Let's begin with the surface our antibody covers, on a DUF433 domain-containing protein from Rhodohalobacter. A helix sets glutamates beside a threonine, a tyrosine and a leucine, while nearby loops offer an arginine, more threonines and several hydrophobic side chains.

Here is the target: MAPGNNPIEKRKDVLGGTPVFKSTRVPVSTFFEYLELGHTINDFLNDFPTVSREQAIQVLEKFKDQLLQPQ

And here is our starting antibody Fv: VH: EVQLVESGAEVKKPGSSVKVSCMASGGTFNKLAISWVRQAPGQGLEWMGGIIPGPGTANYAQKFQGRVTITADASTSTVYMELSSLRSEDTAVYYCARVRFFPRRDDVSYGLDVWGQGTTVTVSS VL: QSALTQPASLSGSPGQSITISCSGSSSEFDGYSYISWYQQHPGKAPKLIIYDVSKRPSGVSDRLSGSKSGTTASLTISGLQAEDEADYYCSSSRSITSFVFGGGTKLTVL

Every structure and effect I describe is a computed prediction, unconfirmed by experiment. H: and L: mark the heavy and light chains, each numbered sequentially, and residues without a prefix belong to the target. Each mutant is built on the best design so far, which I call the parent.

We start with L:p.Ile96Leu in CDR-L3, where the isoleucine rests against Glu33 and hydrogen-bonds to it through its own backbone. With leucine in place, the binder is predicted to match the parent. Leucine keeps both contacts and reaches Leu37, and L:Arg94 gains a hydrogen bond to the Leu15 backbone. These extras apparently add little, and isoleucine stays.

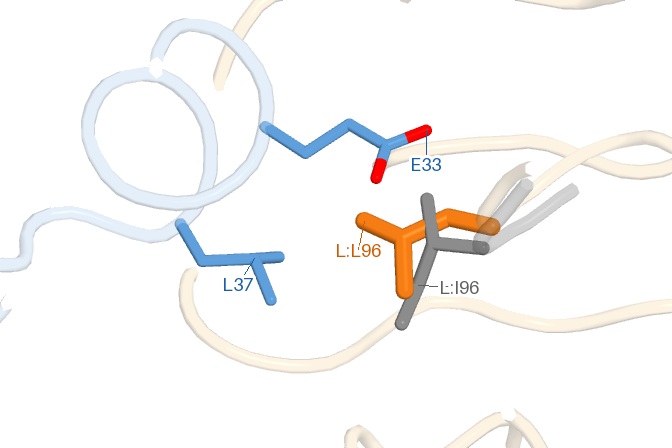
L:p.Ile96Leu beside Glu33 and Leu37, with the old side chain in gray, the new one in orange and target residues in blue. The close-ups each come from a single predicted structure, whose polar contacts are dashed; some don't hold up in repeat predictions, and the text doesn't count them.

Now take H:p.Phe101Ile in CDR-H3. The phenylalanine lies across the helix, touching Thr30, Glu33, Tyr34 and Leu37. The computed effect on binding is favorable, and this mutant becomes the parent. Isoleucine retains just Tyr34 and Leu37, while H:Tyr110 now settles against Glu33. Perhaps the smaller side chain suits the hydrophobic pair and leaves the polar residues to a better partner.

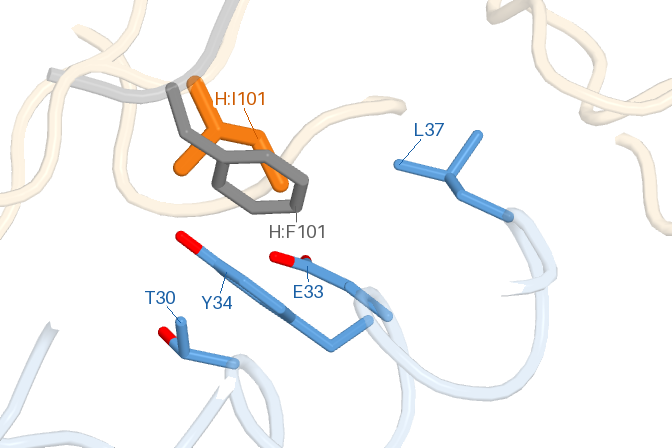
H:p.Phe101Ile with Thr30, Glu33, Tyr34 and Leu37.

Back in CDR-L3, we have L:p.Ile96Lys. In this parent, the isoleucine touches Leu37 as well as Glu33. Per the model, binding moves sharply downward. Lysine forms salt bridges with Glu33 and Glu36 and still meets Leu37, but the backbone hydrogen bond disappears and the antibody shifts. Despite new contacts around Arg25 and Pro27, the heavy chain loses packing against Glu36, Phe48 and Pro49. The charge pairing seems to come at the cost of the overall fit.

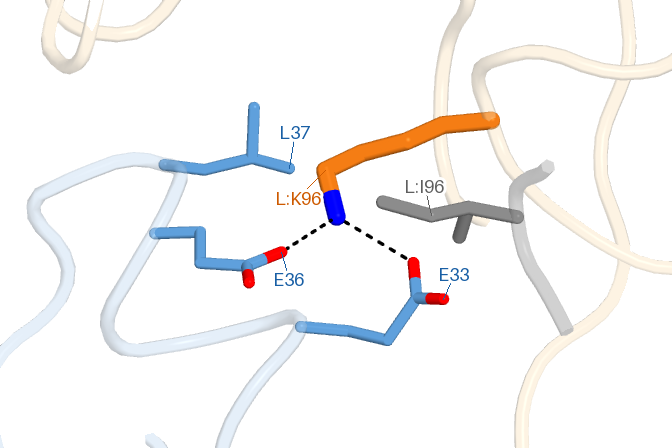
L:p.Ile96Lys with Glu33, Glu36 and Leu37.

Next is H:p.Asp106Glu in CDR-H3. The aspartate nestles against Thr24 and Thr50, hydrogen-bonding to Thr50 and the Arg25 backbone. Swap in glutamate and we get a much weaker predicted binder. Both hydrogen bonds go, leaving only packing against Thr50. The charge is the same, so the extra methylene probably carries the carboxylate past its partners.

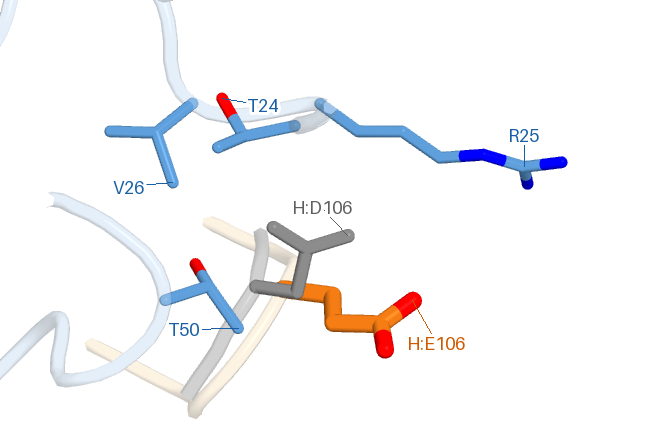
H:p.Asp106Glu among Thr24, Arg25, Val26 and Thr50.

Over in CDR-H2, H:p.Ile52Leu replaces a residue that leans on Glu36. Set against the parent, its modelled binding is equivalent. Leucine makes the same contact, suggesting that either branching pattern fits, and the parent stands.

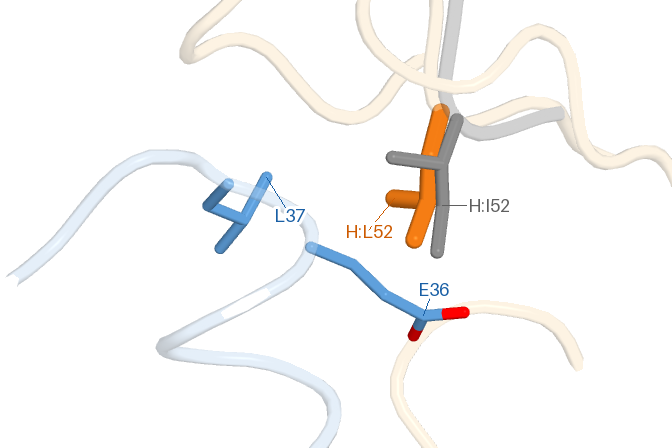
H:p.Ile52Leu near Glu36 and Leu37.

Consider H:p.Val108Pro, where the CDR-H3 valine sits against Pro27 and Phe48. This change greatly decreases the predicted affinity. Yet proline keeps both contacts and adds Thr30, and H:Asp106 gains packing against Arg25. The contacts don't explain the loss, though proline may constrain the loop's backbone awkwardly.

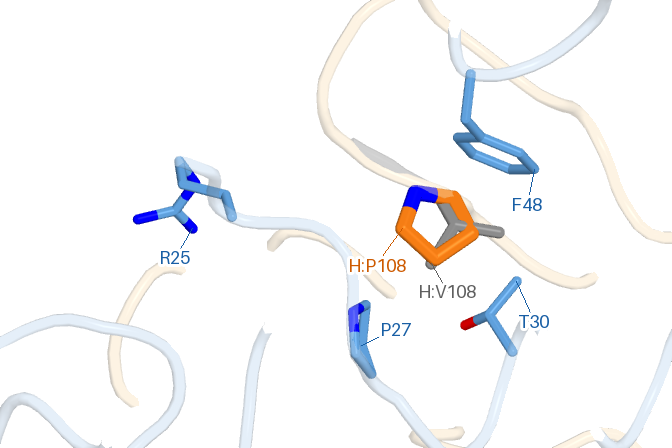
H:p.Val108Pro with Arg25, Pro27, Thr30 and Phe48.

One residue back, H:p.Asp107Arg replaces an aspartate that forms a salt bridge with Arg25. With arginine there, the binder is expected to perform about as well as the parent, which we keep. The bridge is gone, and the new side chain only grazes Arg25, Val26 and Phe48. I infer that the aspartate's bridge contributes little overall.

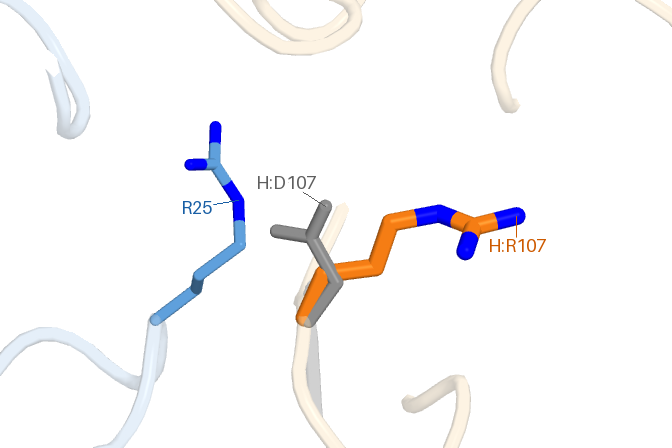
H:p.Asp107Arg beside Arg25.

In CDR-H1, H:p.Ala33Val enlarges an alanine that just brushes Leu37. The predicted effect on binding is unfavorable. Valine makes fuller contact with Leu37, but H:Tyr110 loses its packing against Glu33, so the added bulk may disturb its neighbors' fit along the helix.

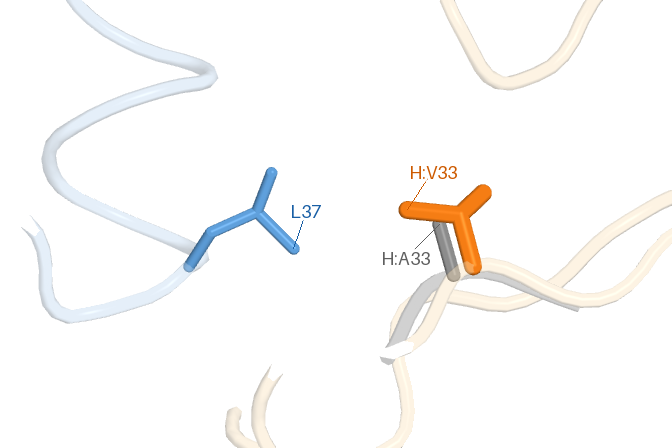
H:p.Ala33Val beside Leu37.

What about H:p.Pro55Ala, where the CDR-H2 proline touches Glu36? In the model, binding moves neither up nor down to any real extent. Alanine still reaches Glu36, so the ring seems dispensable, but the change is not carried forward.

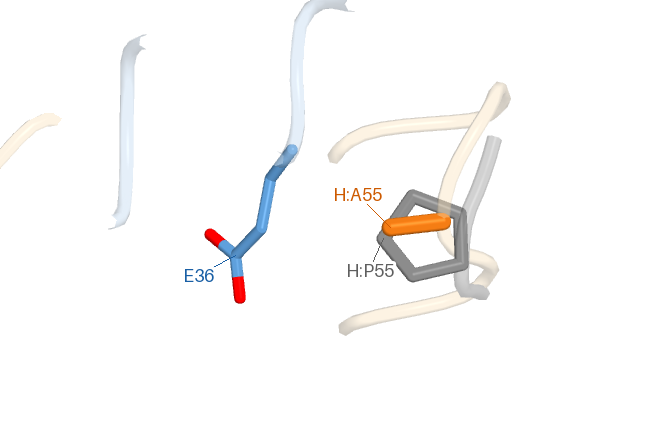
H:p.Pro55Ala beside Glu36.

With H:p.Pro103Asn we come to a CDR-H3 proline lying against Asp47 and Phe48. Put asparagine in, and predicted binding ends up weaker. Both contacts persist, so they offer no explanation. Possibly proline holds a useful loop shape, or its nonpolar ring suits Phe48 better than an amide does.

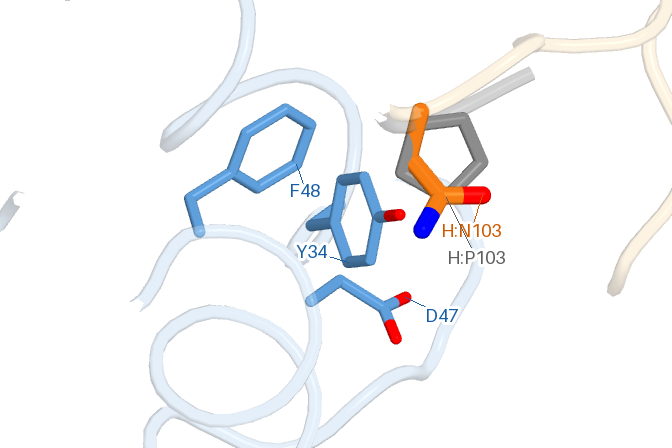
H:p.Pro103Asn with Tyr34, Asp47 and Phe48 of the target.

Further along that loop is H:p.Tyr110Phe. The tyrosine hydrogen-bonds to Thr30 and Glu33 and also rests on the latter. Compared with the parent, computed binding is weaker. Phenylalanine makes neither bond and only skims the two residues, which points to the hydroxyl as the group securing this contact.

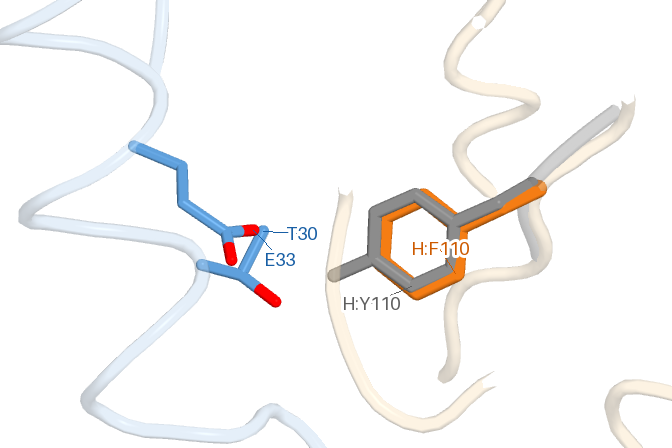
H:p.Tyr110Phe with Thr30 and Glu33.

Then comes H:p.Arg104Asp, at a CDR-H3 arginine in only glancing contact with Asp47 and Phe48. The change leaves predicted affinity essentially unaltered. Aspartate merely brushes Phe48, so charge appears to matter little here, and the parent keeps its arginine.

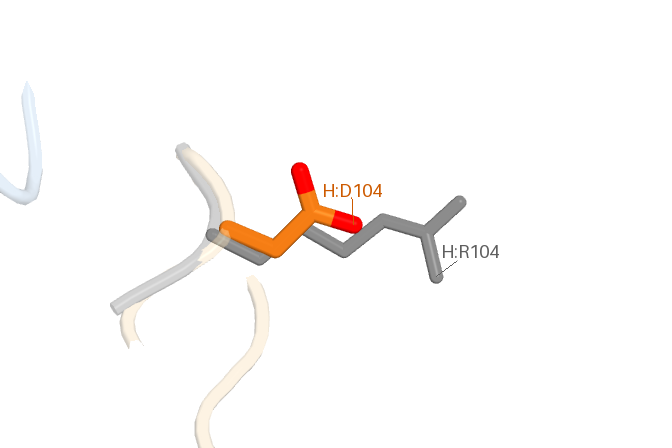
H:p.Arg104Asp, with no target residue close enough to draw.

H:p.Arg104Gly removes that same lightly touching side chain altogether. With glycine in place, the binder is predicted to stay level with the parent. Glycine remains at the fringe of Asp47 and Phe48, and H:Asp106 picks up packing against Arg25. The side chain seems to do little for the interface, and the parent is unchanged.

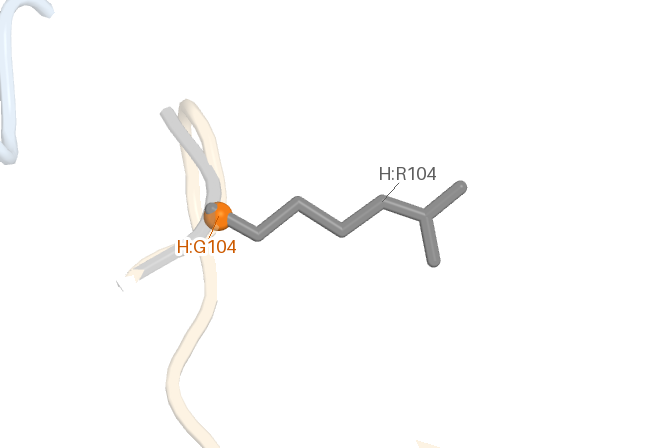
H:p.Arg104Gly, with no target residue within drawing range.

Turn to CDR-L1 and L:p.Tyr34Ala, where the antibody's tyrosine lies against Leu15. According to the model, binding moves downward. Alanine has no lasting contact with the target, and the missing ring plausibly leaves a gap beside that leucine.

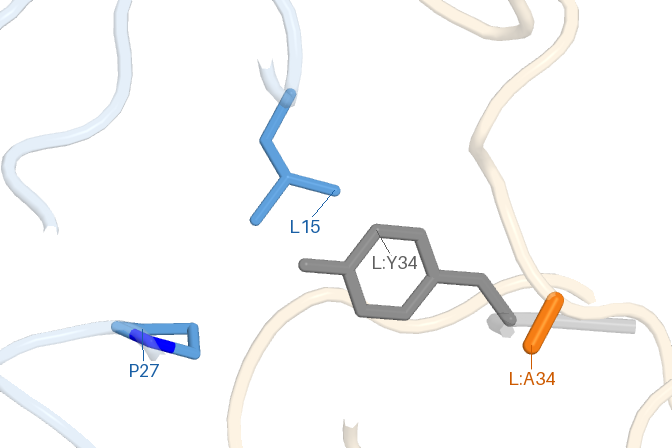
L:p.Tyr34Ala near Leu15 and Pro27.

In the same loop, L:p.Asp30Asn neutralizes an aspartate that has its own salt bridge to Arg25. Swap in asparagine and the mutant is expected to bind much like the parent. It only grazes Lys12, Asp13 and Leu15, so this bridge also looks expendable, perhaps because H:Asp107 already pairs with Arg25. The aspartate stays.

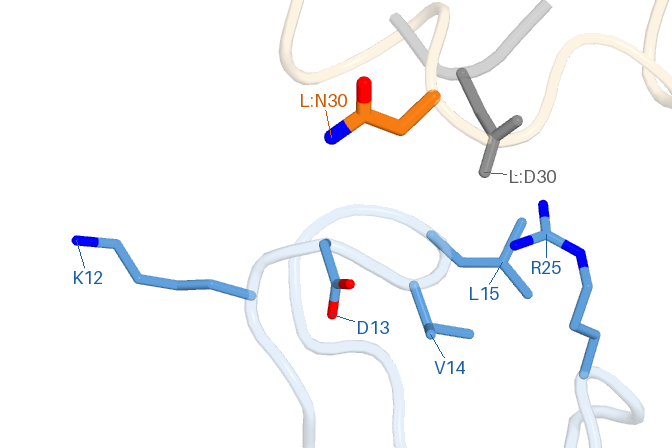
L:p.Asp30Asn with Lys12, Asp13, Val14, Leu15 and Arg25.

L:p.Tyr34Phe takes us back to the tyrosine against Leu15. Mutant and parent come out about equivalent in predicted binding, and tyrosine is retained. Like alanine, phenylalanine has no persistent target contact, so contacts alone can't separate the two. The ring may matter by filling space or supporting nearby loops, with little need for the hydroxyl.

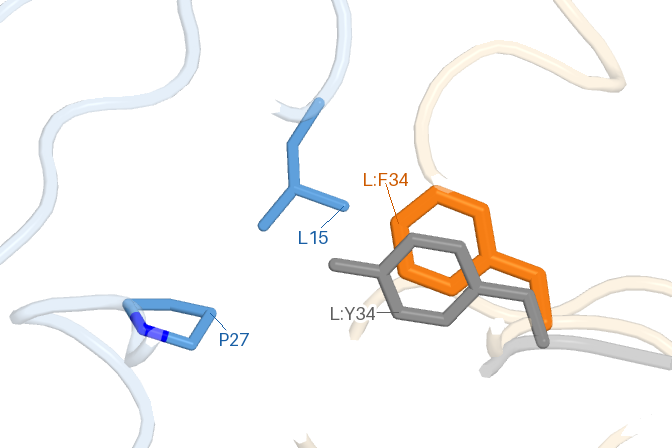
L:p.Tyr34Phe near Leu15 and Pro27.

Now H:p.Asp107Glu lengthens the CDR-H3 aspartate that pairs with Arg25. This change increases the predicted affinity, and the mutant becomes the parent. Glutamate keeps the salt bridge and also lies against the arginine. Since losing the aspartate's bridge makes little difference, the gain probably comes from better reach and packing, beyond charge alone.

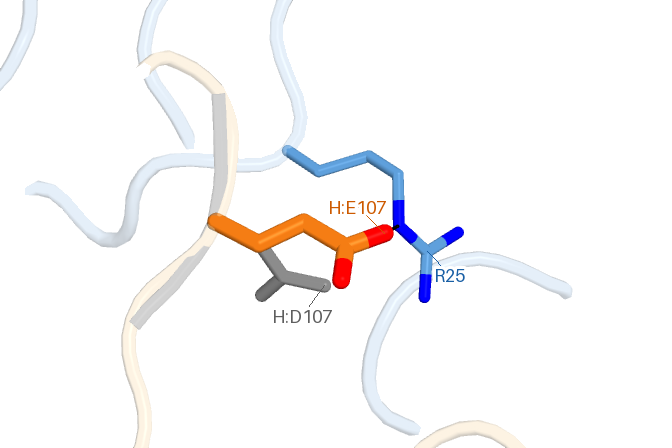
H:p.Asp107Glu beside Arg25.

So our best design is H:p.Phe101Ile/p.Asp107Glu. It is predicted to bind far better than the starting antibody, and its interface is modelled with confidence.

Here is its sequence: VH: EVQLVESGAEVKKPGSSVKVSCMASGGTFNKLAISWVRQAPGQGLEWMGGIIPGPGTANYAQKFQGRVTITADASTSTVYMELSSLRSEDTAVYYCARVRIFPRRDEVSYGLDVWGQGTTVTVSS VL: QSALTQPASLSGSPGQSITISCSGSSSEFDGYSYISWYQQHPGKAPKLIIYDVSKRPSGVSDRLSGSKSGTTASLTISGLQAEDEADYYCSSSRSITSFVFGGGTKLTVL

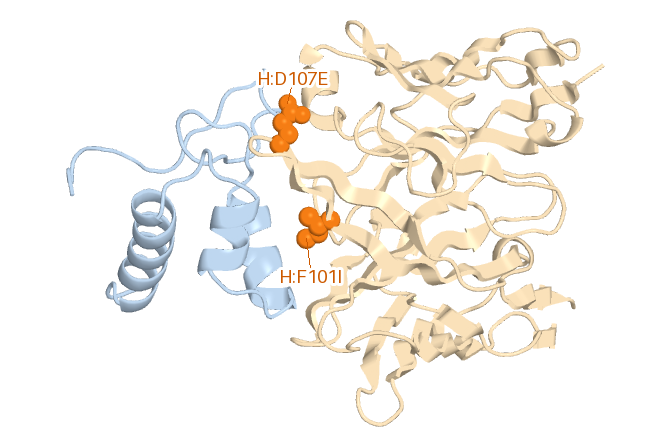
The whole final complex, with the target in pale blue, the binder in pale orange and the side chains of H:p.Phe101Ile/p.Asp107Glu as orange spheres.

What does this target want, then? The predictions favor an interface carried mainly by CDR-H3. Along the helix, they favor a compact hydrophobic H:Ile101 against Tyr34 and Leu37, and the hydroxyl of H:Tyr110 for Thr30 and Glu33. Around Arg25, they favor acids of particular lengths: short H:Asp106 for hydrogen bonds, and longer H:Glu107 for a salt bridge with packing. Nonpolar H:Pro103 and H:Val108 cover Phe48. From the light chain, they favor isoleucine or leucine at L:96 and an aromatic ring at L:34. Positions H:52, H:55, H:104 and L:30 tolerate the replacements we have seen.

The predictions argue against lysine at L:96, proline at H:108, a longer acid at H:106, asparagine at H:103 and extra bulk at H:33, and against removing the H:110 hydroxyl or the L:34 ring. Several of those changes create new contacts, so whenever you gain one on this surface, check what it costs the rest of the interface.